Side-chain replacements in a minibinder against a bacterial periplasmic protein

The target was a bacterial periplasmic protein, or possibly one domain of it: MKKVVIFMGFVIFASANPSYEIPPSDTTTAYVEVISDELMQECIKIYNEAKWLEQDLNSEFVNQYSSYEVDKYNQKVRKYSQMIEWFNLNCANKQSKSACKAANKLNEKNGLPLQNCN

The starting minibinder was: MEKEEEKELLEKLKKLIQFVIKMLKAFLKANKGNFDLRPKIFEFLSEVNKAYADGELPPEEVIPLLKRLFKINQFVDEQKEKKKKEKEKKK

Computed backbone of the complex, before any changes:
Amino acid sequence: MKKVVIFMGFVIFASANPSYEIPPSDTTTAYVEVISDELMQECIKIYNEAKWLEQDLNSEFVNQYSSYEVDKYNQKVRKYSQMIEWFNLNCANKQSKSACKAANKLNEKNGLPLQNCN
Amino acid sequence: MEKEEEKELLEKLKKLIQFVIKMLKAFLKANKGNFDLRPKIFEFLSEVNKAYADGELPPEEVIPLLKRLFKINQFVDEQKEKKKKEKEKKK
Repeated sequence: MKKVVIFMGFVIFASANPSYEIPPSDTTTAYVEVISDELMQECIKIYNEAKWLEQDLNSEFVNQYSSYEVDKYNQKVRKYSQMIEWFNLNCANKQSKSACKAANKLNEKNGLPLQNCN
Repeated sequence: MEKEEEKELLEKLKKLIQFVIKMLKAFLKANKGNFDLRPKIFEFLSEVNKAYADGELPPEEVIPLLKRLFKINQFVDEQKEKKKKEKEKKK
């Protein structure tokens, strides 16, 4: 009985993998810069992976007595900050012709659910 | 400043920092999407983790952490002003 409960908990975690989603557009401006679909694919990758890394950071308990755990947490924060800086510079408030297809390329490559682009 | 007065001030500042940490962690859990602010908050929490020794915040780390909080507050004020100007342009 204990093993069945543990197994069900594990399955729940394994089935909660999110797919790559298009970054939200800011609707406060009338003009939105257009970038290539190739750059948009990288933007989608960085946006989603930064979100997933942030979820890890938010759920992580850091033992402040452990320099290893502190260093590991701080490395994740530095990686997160670099990803967001790149995204803010290259991706924020921009669009491309086929952003949905770019997201689906990432989802297909990673065995994740595809979105309907219609 | 008397040694006892310095100790009381330091303890109040440690409590303030601890309270702000709690508020920032709650903000991060409740608020999504602010990609300009969120990395700055995580960077501050990273410095807090680095500053603690044996479960205590050393006195020499208190002022540097407060300076980092001041910079975050300045950034928040700048973001509020930017959004105010964007709303005025929409009219």

All structures and effects on binding described here were computed by a model, and none was measured in a laboratory.

The first mutant combined Y52->M and G55->M in a binder loop. Y52 had rested against target Q64, and G55 had grazed target Y65. From what the model said, the pair likely diminished binding greatly, so the starting design remained the incumbent, the best design so far. The mutant could not be placed reliably on the target. Losing an aromatic ring or a flexible glycine may have been responsible.

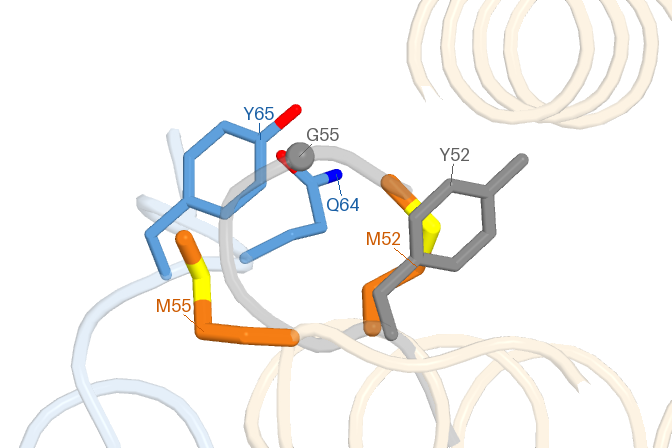
Y52->M and G55->M near target Q64 and Y65, with old side chains in gray, new ones in orange and target residues in blue. Throughout, dashed lines are the polar contacts of just the one model drawn; the text follows the consensus of the predictions, so the two can differ.

F42->H and S46->A came next, in the binder's second helix. F42 had lain against target E54, L57, N58, V77 and Y80, while S46 had touched target V77 and hydrogen-bonded to N74. Once both were adopted, the binder was predicted to bind more tightly, and this mutant became the incumbent. H42 kept the old contacts except N58 and added a hydrogen bond to E54, while A46 kept only V77. A polar ring may have suited the nearby carboxylate, though neither replacement was tested alone.

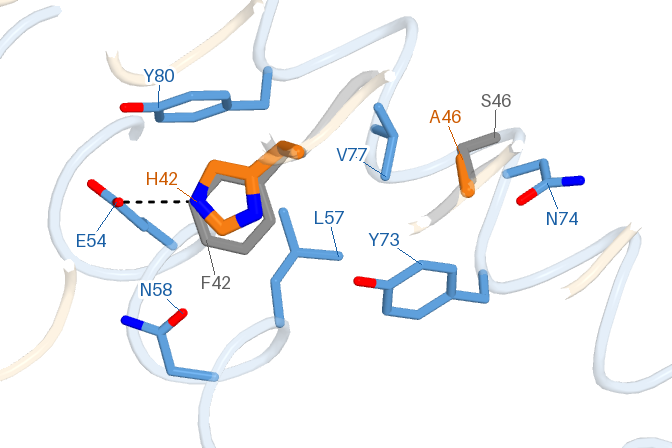
F42->H and S46->A with target E54, L57, N58, Y73, N74, V77 and Y80.

Another mutant paired L28->N in the first helix with F35->Y in the following loop. L28 had brushed target E54 and N58, and F35 had sat against target Y47, I84 and F87. Assuming the binder acquired both, the complex was expected to be far less stable, and the incumbent stayed. No dependable pose emerged. The added hydroxyl may have fitted that hydrophobic patch poorly, or asparagine, a weaker helix former than leucine, may have unsettled the first helix.

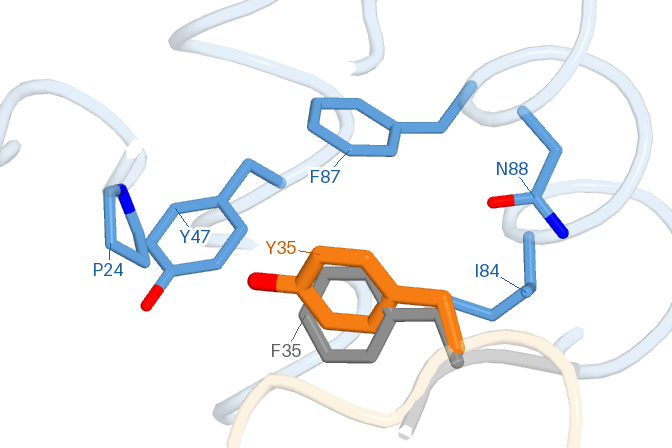
F35->Y with target P24, Y47, I84, F87 and N88.

F35->G was then tried with G55->A. F35 had covered the same patch of target Y47, I84 and F87, and G55 had lightly touched target Q64 and Y65. Introduced into the incumbent, the pair produced a large predicted loss in binding and was dropped. The model found no convincing complex. Glycine would have left no side chain to meet the patch, while alanine may have restricted the loop at 55.

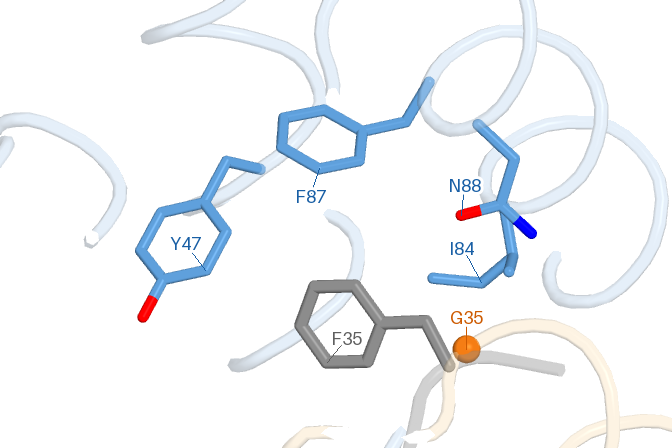
F35->G, overlaid on the earlier design's pose, with target Y47, I84, F87 and N88.

The next replacements were L28->E and E43->A. L28 had made marginal contact with target E54 and N58, and E43, in the second helix, had hydrogen-bonded to target S81. According to the model, they likely weakened binding severely, and neither was kept. The binding pose became uncertain. Alanine could not have made the bond to S81, and glutamate at 28 may have been repelled by target E54.

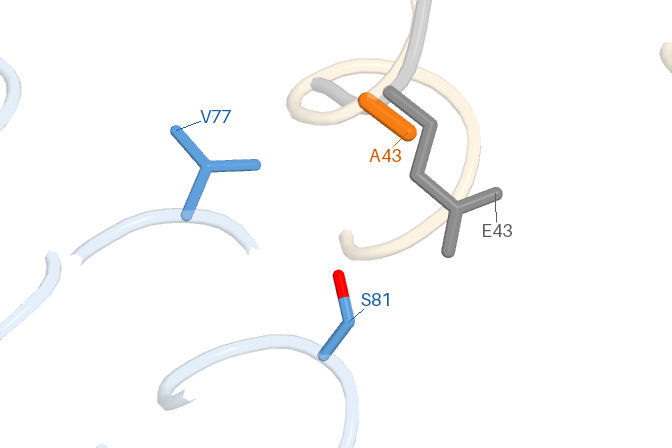
E43->A with target V77 and S81.

F35->L was made alone, at the loop position facing target Y47, I84 and F87. With this replacement adopted, the binder was predicted to hold the target more tightly, and the mutant became the incumbent. Leucine met the same residues as phenylalanine had, so the patch evidently did not require an aromatic ring. A smaller side chain may have fitted more comfortably, although the contacts alone did not explain the gain.

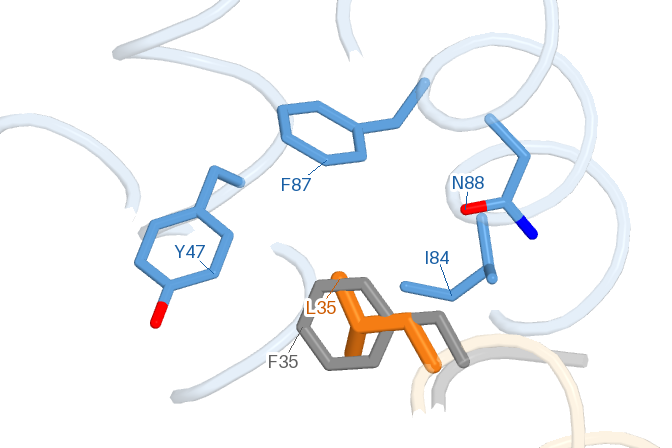
F35->L with target Y47, I84, F87 and N88.

D36->N and N49->D exchanged an acid for an amide and an amide for an acid. D36, in a loop, had hydrogen-bonded to target N88. N49, in the second helix, had hydrogen-bonded to target Q64 and touched V70. With both acquired, the modelled complex was much less stable, and the incumbent stood. No trustworthy pose was obtained. Shapes hardly changed, which pointed to charge or hydrogen bonding: aspartate, for instance, cannot donate a hydrogen bond as asparagine can.

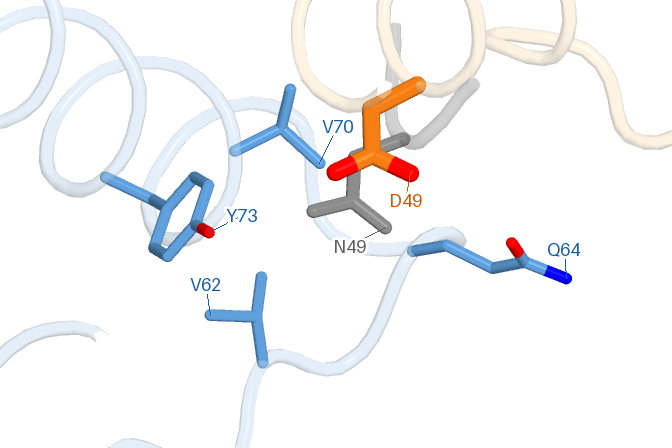
N49->D with target V62, Q64, V70 and Y73.

L45->I was combined with A53->K. L45, in the second helix, had just reached target Y73, and A53, in a loop, had had no consistent partner on the target. Placed in the incumbent, the pair produced a predicted gain in binding and was carried forward. I45 settled against Y73, while K53 still made no lasting contact. Isoleucine's branching may have brought it closer to the ring, but an indirect contribution from the lysine could not be excluded.

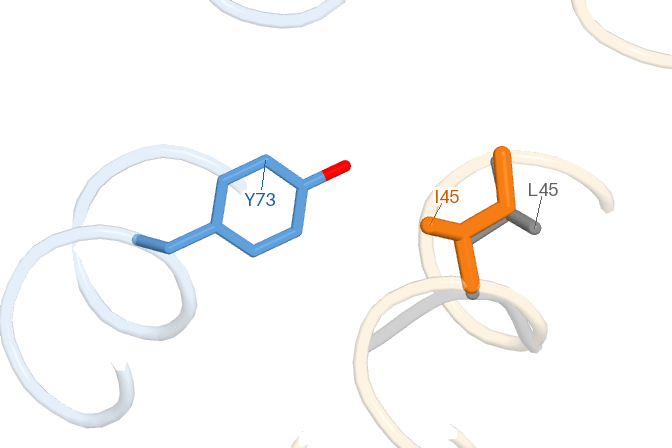
L45->I with target Y73.

The following mutant carried G33->D and P39->L. G33, in a loop, had made no regular contact with the target, and P39, early in the second helix, had nestled against target Y80, S81 and I84. From what the model said, binding likely fell sharply, so the incumbent was retained. D33 grazed target Y47 and L39 kept proline's partners, while binder H42 gained a hydrogen bond to target N58 and lost contact with Y80. These shifts hardly explained so large a loss. Glycine and proline both have unusual backbone preferences, so local geometry may have suffered.

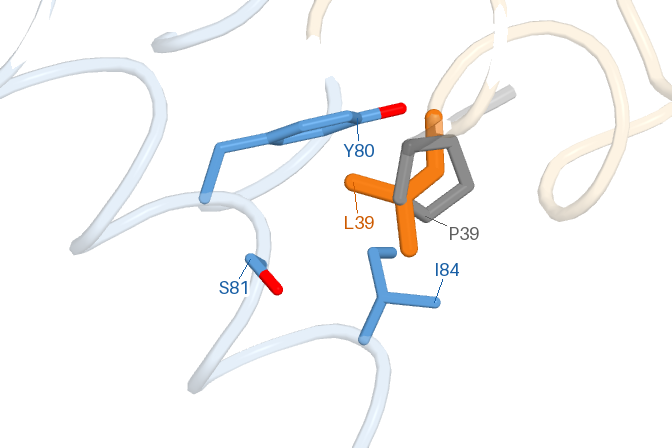
P39->L with target Y80, S81 and I84.

L35->T and H42->I were made together. L35 had contacted target Y47, I84 and F87, while H42 had lain against target E54, L57, V77 and Y80 and hydrogen-bonded to E54. Once they were adopted, the binder was expected to bind more tightly, and this mutant became the incumbent. T35 kept F87 and hydrogen-bonded to target N88 through both side chain and backbone. I42 kept E54, V77 and Y80, without the hydrogen bond. Elsewhere, binder K25 came against target N58, binder P39 lost target Y80 and S81, and binder A46 lost a contact with target Y73. The bonds to N88 and a snug hydrophobic fit at 42 may have outweighed these losses, but the credit could not be divided.

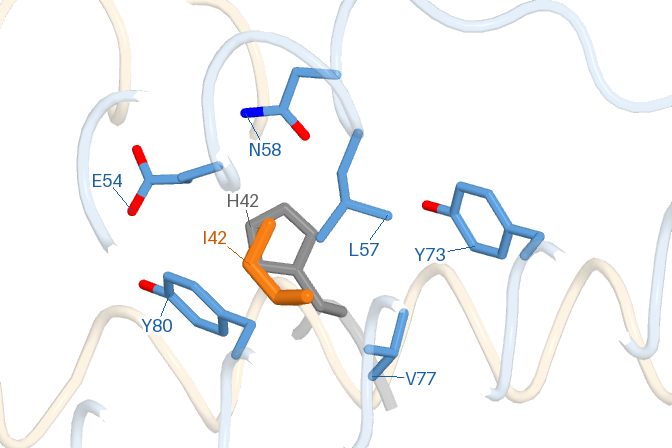
H42->I with target E54, L57, N58, Y73, V77 and Y80.

E86->K reversed a charge in the third helix, where the glutamate had only skimmed target T28. Assuming the binder acquired it, the complex was predicted to be about as stable as before, and the incumbent was left unchanged. Lysine skimmed T28 in the same way. The position probably lay too far out on the rim for its charge to matter much.

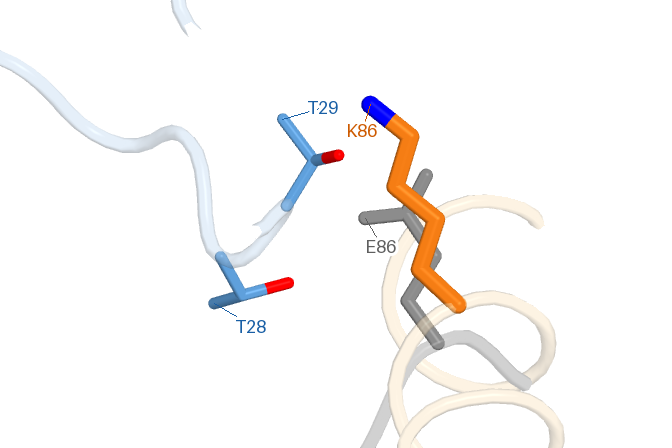
E86->K with target T28 and T29.

L28->Y was next paired with N49->T. L28 had been in faint contact with target E54 and N58, and N49 had hydrogen-bonded to target Q64. Introduced into the incumbent, they caused a steep predicted loss in binding and were discarded. The model could not settle on a pose. Threonine may have been too short to reach Q64, or tyrosine too bulky at 28. Asparagine, glutamate and tyrosine at 28 had now all fared badly, though always alongside another replacement.

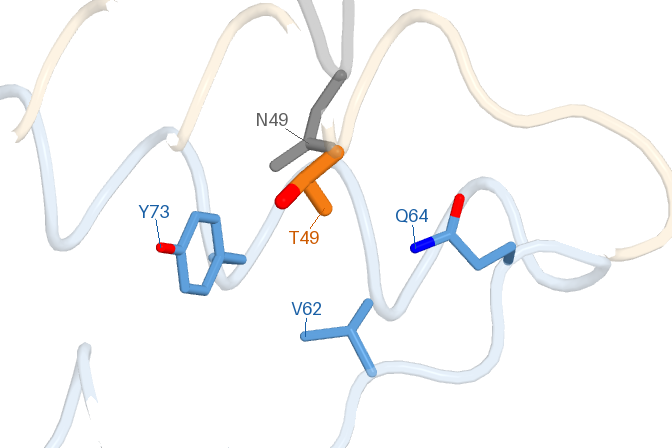
N49->T with target V62, Q64 and Y73.

A46->P came with K83->M. A46 had sat against target V77, and K83, in the third helix, had brushed target D26. The model indicated that the pair likely reduced binding greatly, and the incumbent remained. There was no credible pose to inspect. Proline was the stronger suspect, because it lacks a backbone amide hydrogen and tends to kink a helix, here the one carrying much of the interface.

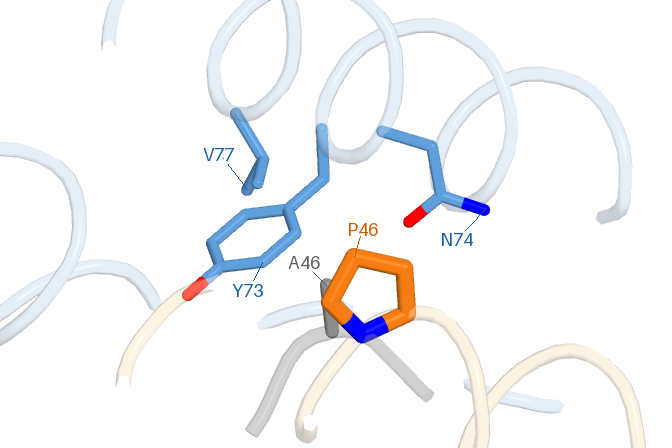
A46->P with target Y73, N74 and V77.

R38->L and A46->H both altered the second helix. R38 had formed a salt bridge with target E54, and A46 had touched target V77. With these adopted, the binder was predicted to bind far more loosely, and neither was retained. Its position on the target was left unresolved. Leucine could not have paired with the charge of E54, and histidine may have crowded a space that had accommodated serine and alanine.

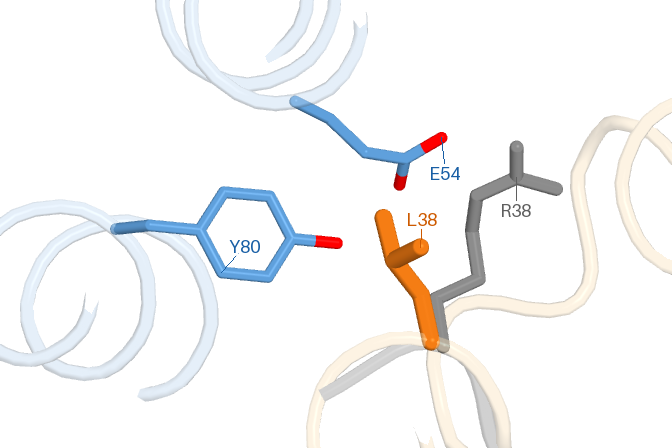
R38->L, overlaid on the earlier design's pose, with target E54 and Y80.

I42->S and Y52->E each put a smaller, more polar residue in place of a bulky one. I42 had fitted against target E54, V77 and Y80, and Y52 against target Q64. With both acquired, the complex was expected to be much less stable, and the incumbent stayed. The model offered no reliable arrangement. Serine probably covered too little of a surface that phenylalanine, histidine and isoleucine had each filled, and losing the ring at 52 may also have hurt.

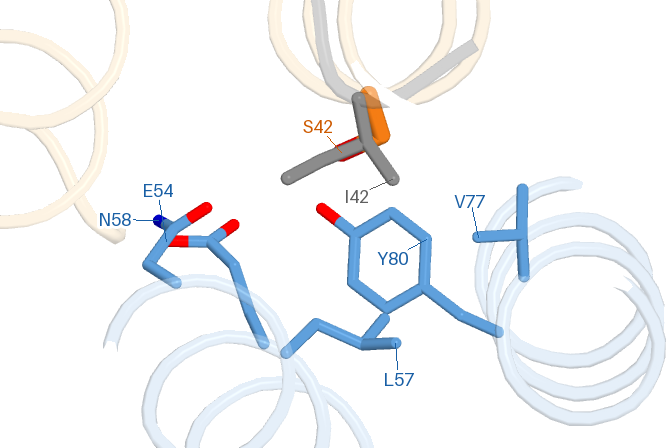
I42->S, overlaid on the earlier design's pose, with target E54, L57, N58, V77 and Y80.

I45->V and A46->V changed neighbors in the second helix. By then I45 had only light contact with target N58 and Y73, while A46 still rested on target V77. In the incumbent, the pair produced a large computed loss in binding and was set aside. No well-defined complex resulted. Valine may already have been too wide for position 46, and adjacent valines, which favor helices poorly, may have strained the backbone.

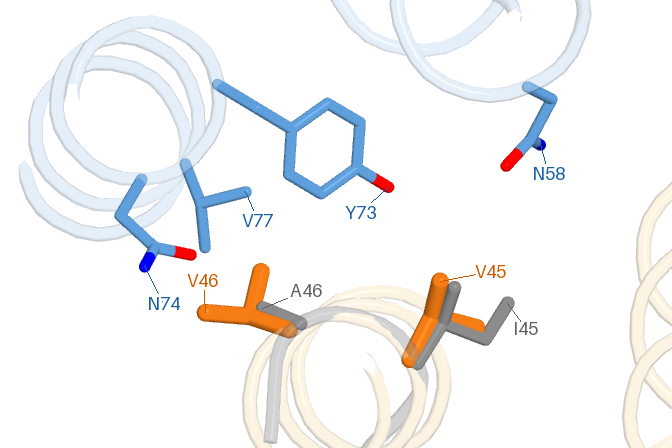
A46->V and I45->V, overlaid on the earlier design's pose, with target N58, Y73, N74 and V77.

Another mutant joined E43->T with D54->Y. E43 had hydrogen-bonded to target S81, and the binder's D54, in a loop, had leaned on target Y65. From what the model said, they likely diminished binding a great deal, and the incumbent held. The pose was again too uncertain to interpret. Threonine, like alanine earlier, may have been unable to bridge to S81, or the new tyrosine may have collided with Y65.

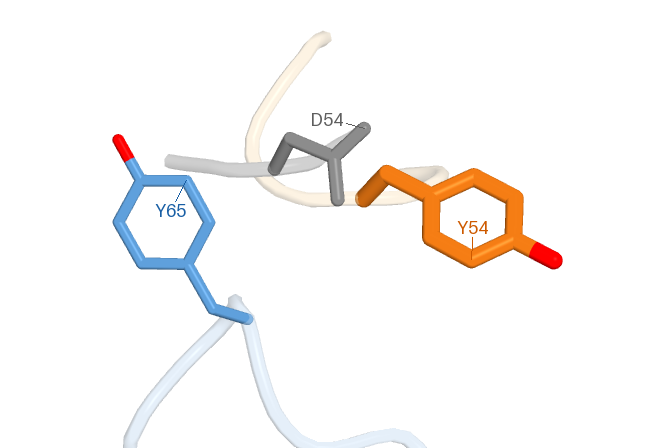
D54->Y with target Y65.

R38->V was tried with E86->S. R38 had made its salt bridge to target E54, and E86 had grazed target T28. Once both were adopted, the binder was predicted to bind much more loosely, so the incumbent was kept. V38 touched E54 without a salt bridge, and S86 still grazed T28. Binder K25 gained a backbone hydrogen bond with target N58, binder L28 closed on N58 and binder T35 met target I84, but binder D36 lost its hydrogen bond to target N88. Since position 86 had tolerated a charge reversal, losing the arginine was the likelier cause.

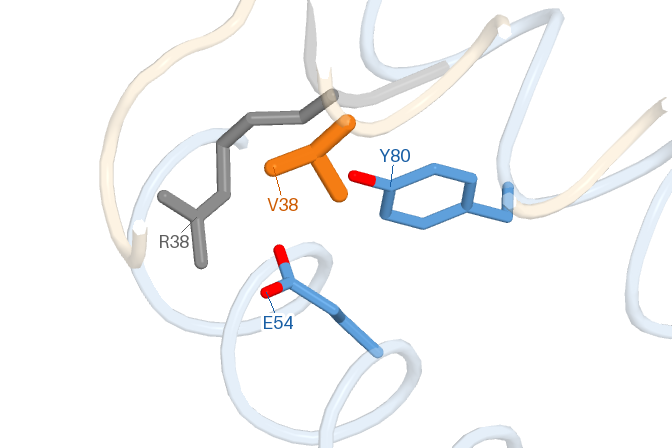
R38->V with target E54 and Y80.

The best design overall was the one completed by L35->T and H42->I. It differed from the start by F35->T, F42->I, L45->I, S46->A and A53->K, and it was predicted to bind far better, with a confidently modelled interface.

Its sequence was: MEKEEEKELLEKLKKLIQFVIKMLKAFLKANKGNTDLRPKIIEFIAEVNKAYKDGELPPEEVIPLLKRLFKINQFVDEQKEKKKKEKEKKK

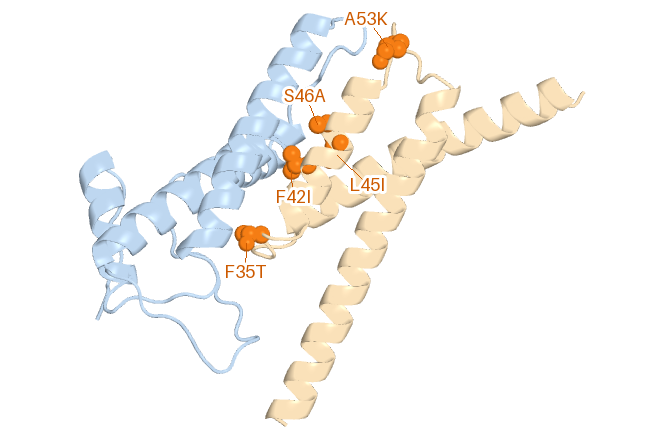
The final complex, with the target in pale blue, the binder in pale orange and side chains that differ from the start as orange spheres.

Taken together, the predictions favored an interface built on the binder's second helix and its flanking loops. At the center they favored a substantial side chain at 42, isoleucine in the best design, against target V77 and Y80, with a small alanine at 46 against V77, isoleucine at 45 near Y73 and proline at 39 against I84. At 35, leucine was preferred to phenylalanine on the target's hydrophobic patch, and the best design used threonine, which touched F87 and hydrogen-bonded to N88.

Around this center, the predictions favored keeping polar partners for the target: R38 for target E54, D36 for target N88, E43 for target S81 and N49 for target Q64. The best design also had K25 bonded to the backbone of target N58, K32 in a salt bridge with target E21, and Y52 and D54 against target Q64 and Y65. Position 86 accepted either charge.

The predictions disfavored bulk or proline at 46, a very small residue at 42, glycine or tyrosine at 35, removal of those polar partners, and replacement of binder L28, G33, P39, Y52 or G55. Each of these warnings came from paired replacements, so none was established for a single position alone.